# Reshaping a minibinder against a Listeria RHS repeat protein

The starting design is a 65-residue minibinder with two helices and three strands, lying across the strands and connecting loops of its target, an RHS repeat protein from Listeria. Every structure and binding outcome here is computed, not measured.

Target sequence: TYSYDKADQLLSETDPIGYKQSYKYNEYGDLIEESDNQQKKAIASYTYDKLGQQTTKKDIQGRITRYTYDDTQRMTQITYPNKLAVGYTYDKLDRVTTMRDVRGNDTKIQYDKVGNVTSMIDPGNQVYKYTYDKKGNMTKEIDPLAASTEYRYNKNDQVISIKDPTNAITKYQYDARNLLTSITDAKGHTT

Starting binder: MTFLERIGRRLLRRSKNPLYPLAVRLGESGALIQAPARERGRRYRYYITVNERGEIDVVQQRLRR

Backbone model:
Amino acid sequence: TYSYDKADQLLSETDPIGYKQSYKYNEYGDLIEESDNQQKKAIASYTYDKLGQQTTKKDIQGRITRYTYDDTQRMTQITYPNKLAVGYTYDKLDRVTTMRDVRGNDTKIQYDKVGNVTSMIDPGNQVYKYTYDKKGNMTKEIDPLAASTEYRYNKNDQVISIKDPTNAITKYQYDARNLLTSITDAKGHTT
Amino acid sequence: MTFLERIGRRLLRRSKNPLYPLAVRLGESGALIQAPARERGRRYRYYITVNERGEIDVVQQRLRR
Repeated sequence: TYSYDKADQLLSETDPIGYKQSYKYNEYGDLIEESDNQQKKAIASYTYDKLGQQTTKKDIQGRITRYTYDDTQRMTQITYPNKLAVGYTYDKLDRVTTMRDVRGNDTKIQYDKVGNVTSMIDPGNQVYKYTYDKKGNMTKEIDPLAASTEYRYNKNDQVISIKDPTNAITKYQYDARNLLTSITDAKGHTT
Repeated sequence: MTFLERIGRRLLRRSKNPLYPLAVRLGESGALIQAPARERGRRYRYYITVNERGEIDVVQQRLRR
């Protein structure tokens, strides 16, 4: 079951076995607290700056993760409870182009004109490449050794086959409700 | 699982972003997925990553329009 406030914000939900989660919001509609009917204290709580950007998350054990933003409202850093941090930089279209790990090593991302990720360069300078159909579905993934994996899709953008670098094909079938109904491996075994 | 985590998992399942497997496996790698969303006429940006414990970490940002 579900309940809502007068602004149609979700206040609580209860699953079939009686587990209930409850939610609190500030005056701007930002989620500030999550709790359940099993714990004496909030299972998560959140703070925000004046611009509505989430600045901290506190878990049930009191561990705090902090989020830092630049002057154009893009997240530039996550600082974990252990004080290690990861960082981000962006292009002029606000798309992340560098992801810096806790050791200061960068992964770099390139995009096509419509925003699909076309390459990823890991900290070891290994290059991964990706291609897409006109609907934005990934059709090919190429690893640093030029081994490719190919993907095909049905009209509902669901994957129907994957061809691995050895040319082994796994096929996927779906019902009218778009639920996966079978997987057939390259040897013809269906599950 | 928190409400924000459930939103983030739904967005990731629909995502064709090749960074998703990295984000799920390597929280300390810094892998980040940005996902726009519109709920009840409000615009949001979600940042989706995996925290130091391997759990999906989802940050909701309300956009002004």

The binder's first helix sets F3 against target L10 and Y23, while its R6 pairs with target E13. The second helix brings P18, L19 and L22 onto a hydrophobic patch around target V117, M120 and M138. From the binder's strands, L32 meets target Y88, Y47 and V59 share target M75, and Q61 hydrogen-bonds to target Q53 and the Q73 backbone.

Each step alters the best design so far, the baseline, and is compared with it.

## Step 1: Y to R at position 47, Q to L at 61, R to Y at 64

These changes leave the predicted hold on the target far looser than the baseline's. Binder Y47 and Q61 both supply hydrogen bonds in the baseline, whereas R64 only grazes the target. The variant cannot be placed reliably, so I can't apportion blame. The baseline stays.

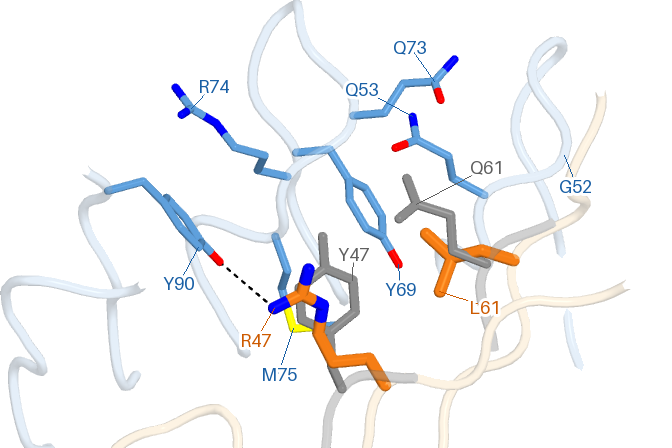
Y to R at position 47 and Q to L at 61 near target Q53, Q73 and M75, with old side chains gray, new ones orange and target residues blue. Dashes in these pictures mark polar contacts in a single prediction; the description keeps to bonds found in a majority of the models.

## Step 2: T to W at position 2, G to F at 27

I'd call this pair a loser for predicted binding, and it is dropped. Binder T2 rests against target E34, but neither new aromatic finds a lasting partner. The pose shifts, and binder R6 loses its hydrogen bonds to target Q21 and Y23. The added bulk may disturb the seating.

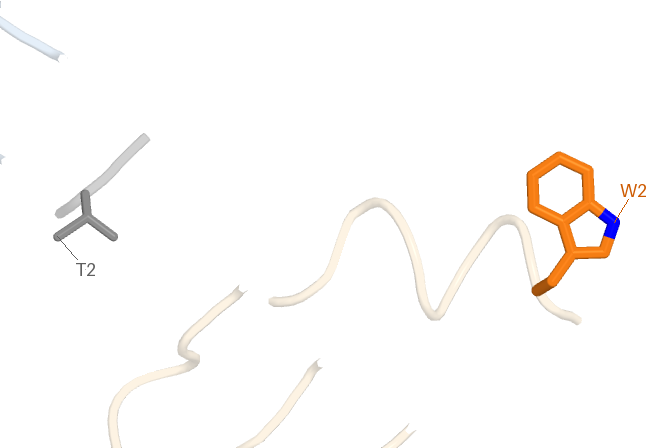
T to W at position 2, with the old binder overlaid on the new pose and no target residue near enough to draw.

## Step 3: L to N at position 32, R to I at 62

The modelled effect on binding is negative, so the baseline stands. Binder N32 still touches target Y88 and adds a hydrogen bond to Y90. Binder I62 lies against target G29, giving up arginine's salt bridge to D30, although binder R64 picks one up. Either the lost charge or an amide in greasy surroundings could be the cost.

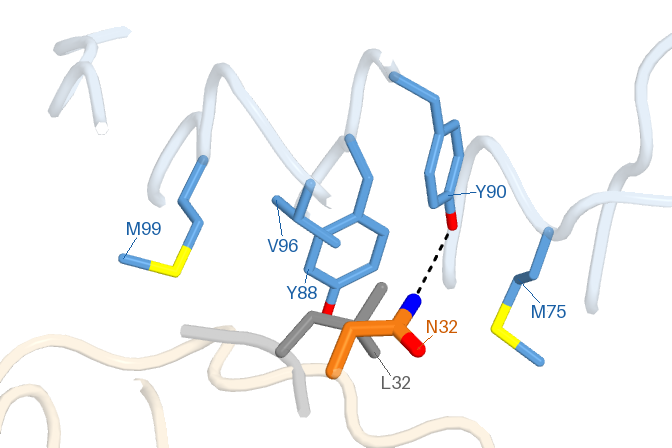
L to N at position 32, beside target Y88, Y90 and V96.

## Step 4: L to F at position 19, V to L at 59

With these changes, predicted binding comes out about equal to the baseline's, and neither is kept. Binder F19 retains target I109 and M120 but loses M99; binder L59 retains only target Y67. Together, the larger hydrophobes seem tolerated without fitting better.

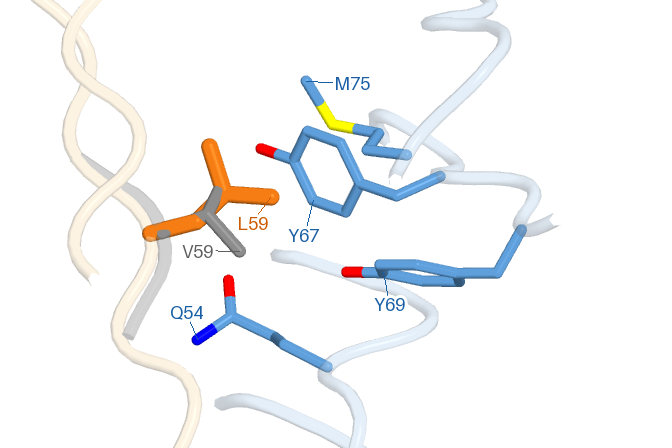
V to L at position 59, near target Q54, Y67 and M75.

## Step 5: L to P at position 32, Y to H at 47, V to F at 59

The computed verdict is strongly destabilizing for binding, and the variant is discarded. The original residues cover target Y88, M75 and Y67; their replacements yield no trustworthy pose. Proline removes a backbone NH and suits strands poorly, but all three binder strands change at once, so it is only one suspect.

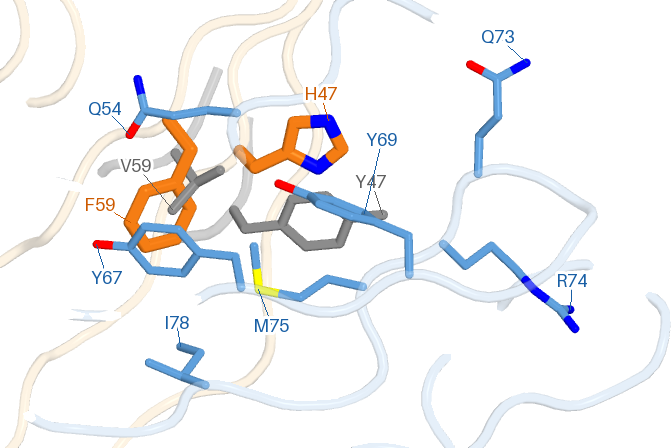
V to F at position 59 and Y to H at 47, around target Y67, Y69 and M75.

## Step 6: D to Y at position 57, Q to L at 61

This pair leaves the modelled grip much looser, and the baseline remains. Tyrosine cannot reproduce binder D57's salt bridge to target K57, nor leucine the side-chain hydrogen bonding of glutamine. No dependable pose emerges. Position 61 draws suspicion because step 1 shares that change.

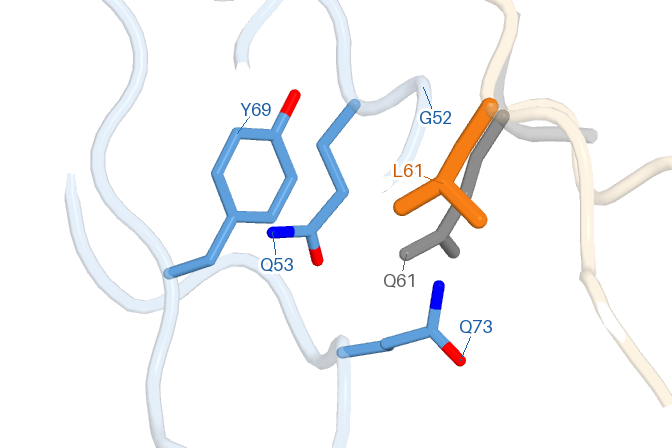
Q to L at position 61, beside target G52, Q53 and Q73.

## Step 7: A to F at position 35, Y to R at 47

I'd call this combination a predicted winner, and it becomes the baseline. Binder R47 keeps the contact with target M75, adds Y69, and hydrogen-bonds to the backbone of Q73 instead of M75. Arginine's long stem and polar tip plausibly suit this mixed surface. Binder F35, like the alanine, has no persistent target contact, though it could contribute indirectly. Arginine alone now looks an unlikely explanation for step 1.

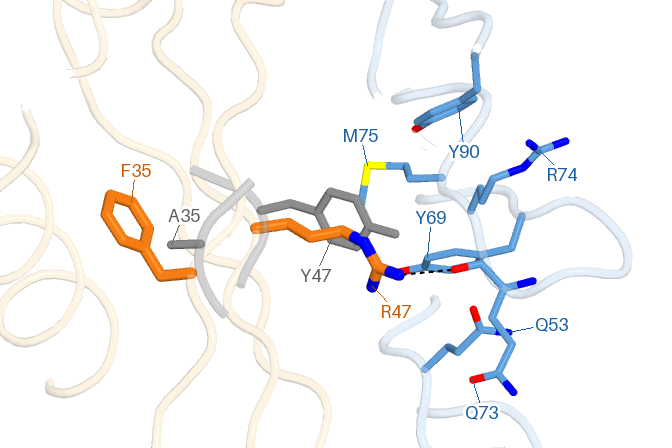
Y to R at position 47 and A to F at 35, with target Y69, Q73 and M75.

## Step 8: K to H at position 16, N to V at 17, R to T at 64

The expected effect on binding is neutral, so the baseline stays. Binder position 16 trades target N137 for D157, and V17 makes no sustained contact. Binder T64 gives up arginine's contacts with target Y28, L51 and D30, suggesting that these are dispensable or offset elsewhere.

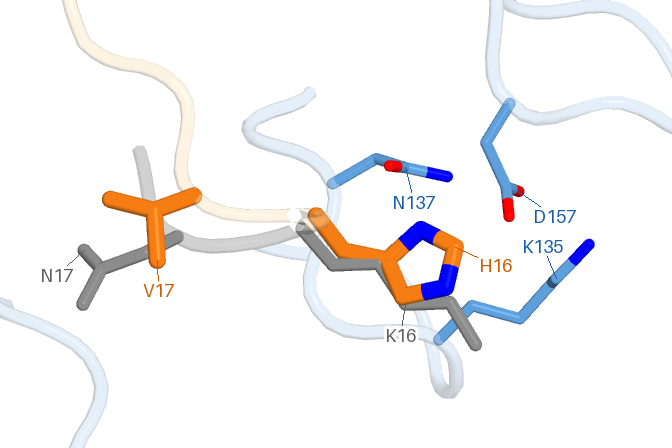
K to H at position 16 and N to V at 17 near target K135, N137 and D157, with the old binder overlaid on the new pose.

## Step 9: L to F at position 19, Q to I at 61

Here computed binding comes out far weaker than the baseline's, and both changes are rejected. Binder Q61 lies against target G52 and Q53, hydrogen-bonding to Q73 and the L51 backbone; the variant has no reliable placement. Since F19 is tolerated in step 4, albeit in another background, losing the glutamine amide is the likelier cause.

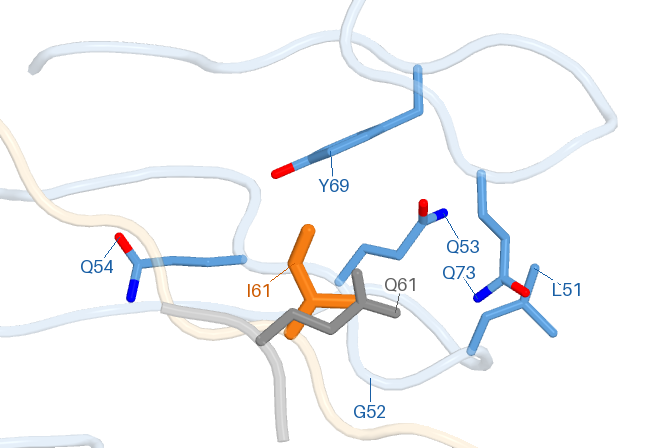
Q to I at position 61, among target L51, G52, Q53 and Q73.

## Step 10: F to L at position 3, P to R at 21, T to V at 49

The verdict for this trio is stabilizing for predicted binding, and all three carry forward. Binder L3 preserves the contacts with target L10, Y23 and E34, while binder R21 newly reaches target M138. Binder V49 meets target I78 as threonine does, but without a hydroxyl. That hydrophobic match could help, as could removing proline from the second helix.

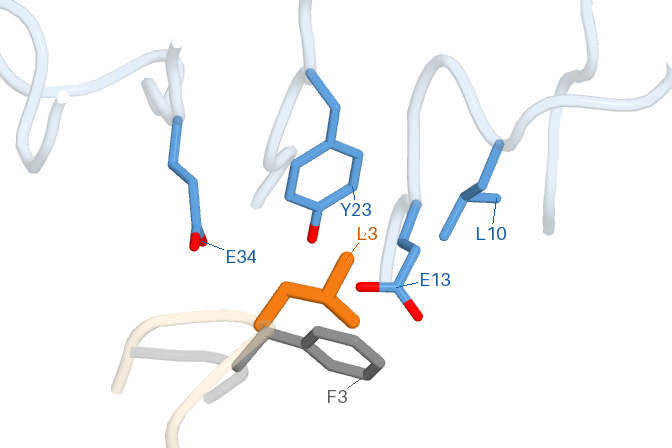
F to L at position 3, beside target L10, Y23 and E34.

## Step 11: E to F at position 28, I to L at 33

These changes leave the predicted hold tighter, and both enter the baseline. Binder E28 only brushes the target, whereas F28 settles against target M99, a natural partner for an aromatic ring. Binder position 33 has no stable target contact either way. I favor the phenylalanine as the explanation, though nothing isolates it.

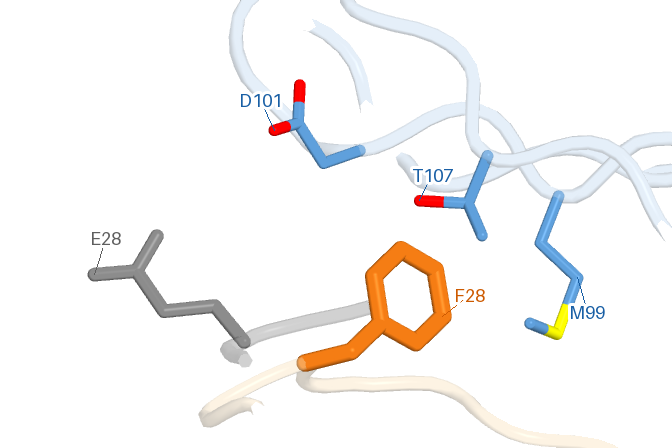
E to F at position 28 near target M99, D101 and T107, with the old binder overlaid on the new pose.

## Step 12: T to S at position 2, Q to R at 60

I'd call this pair neutral for modelled binding, and it is set aside. Binder S2 has less contact with target E34 than threonine does. Binder R60 gains a hydrogen bond to target Q54, but through its own backbone, which hardly requires arginine.

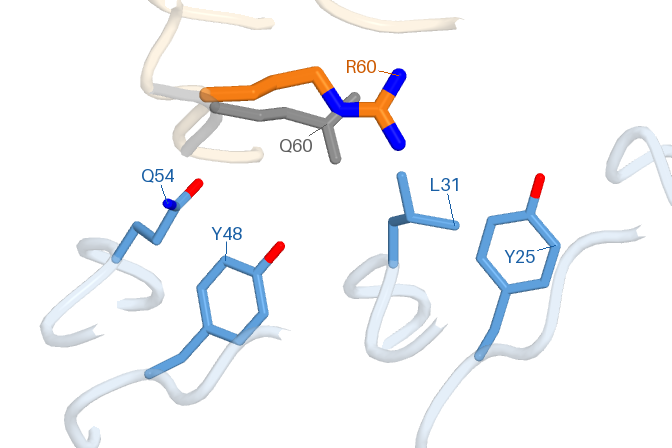
Q to R at position 60, near target L31, Y48 and Q54.

## Step 13: P to L at position 18, G to L at 30, R to Y at 47

The effect on computed binding is negative, and the baseline holds. Binder L18 adds target Y130 and Y132, binder L30 adds target V86 and D101, and binder Y47 adds a hydrogen bond to the target's M75 backbone. Some contacts vanish elsewhere, including binder L22 with target M120, but the contacts don't clearly explain the result.

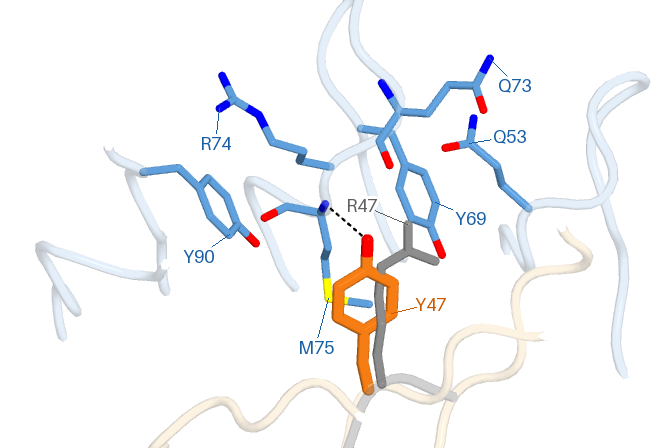
R to Y at position 47, beside target Y69, Q73 and M75.

## Step 14: L to Q at position 3, R to M at 47

With this pair, expected binding roughly matches the baseline, which is retained. Binder Q3 keeps leucine's contacts with target Y23 and E34. Binder M47 stays on target M75 but loses Y69 and the Q73 hydrogen bond, so arginine's tip appears not to be essential.

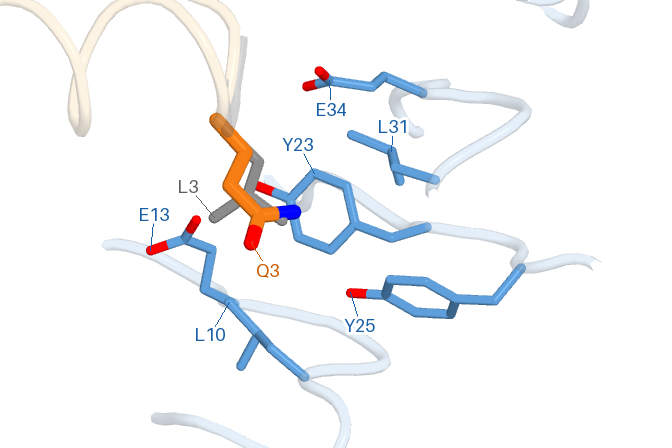
L to Q at position 3, near target L10, Y23 and E34.

## Step 15: V to I at position 59, R to P at 64

The predicted verdict is stabilizing for binding, and both changes are kept. Binder I59 stays against target Q54 and Y67 but leaves M75, which binder L32 now touches. Binder P64 sheds arginine's contacts, while binder Q60 gains a backbone-to-backbone hydrogen bond with target Q54. Isoleucine retains valine's strand-friendly branching and proline stiffens the tail; either might seat this strand better.

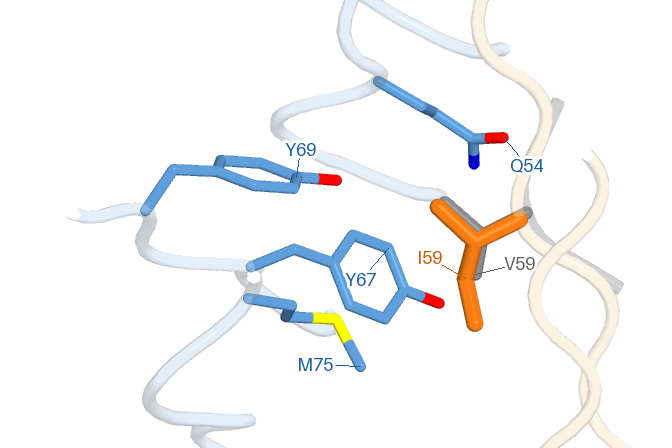
V to I at position 59, beside target Q54, Y67 and M75.

## The resulting design and what the target wants

The step 15 design is the best overall, with far better predicted binding than the start and a confidently modelled interface. It combines the changes from steps 7, 10, 11 and 15.

Final binder: MTLLERIGRRLLRRSKNPLYRLAVRLGFSGALLQFPARERGRRYRYRIVVNERGEIDVIQQRLPR

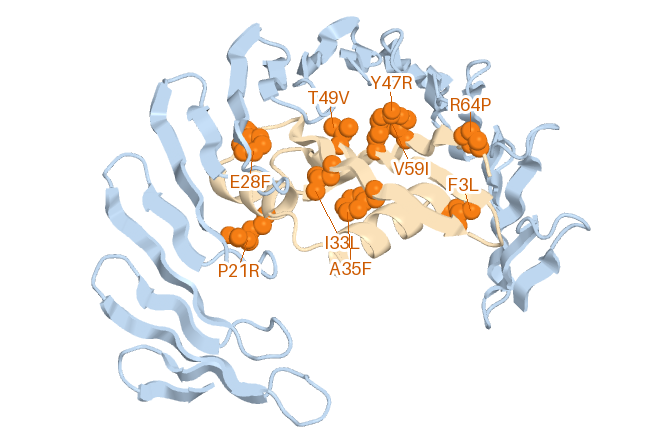
The whole final complex, with the target pale blue, the binder pale orange and side chains that differ from the start as orange spheres.

The predictions favor keeping binder Q61, whose amide sits by target Q53 and Q73. Every variant making it hydrophobic fares far worse, though none changes it alone. They also favor retaining binder D57 and R62 opposite target K57 and D30, again on evidence from combined changes. Binder R6 pairs with target E13 but is never varied.

Around these polar anchors, the favored binder puts aliphatic side chains at 32, 49 and 59 against target Y88, I78 and Y67, respectively. It covers the target's M99 and M120 patch with L19, L22 and an aromatic at 28, and lays a long side chain at 47, arginine or methionine, over target M75. Positions 3 and 64 are more forgiving.

The predictions discourage combinations that put bulky residues at binder position 2 or in place of G27 or G30, or proline in the first strand. Extra contacts alone do not assure better predicted binding.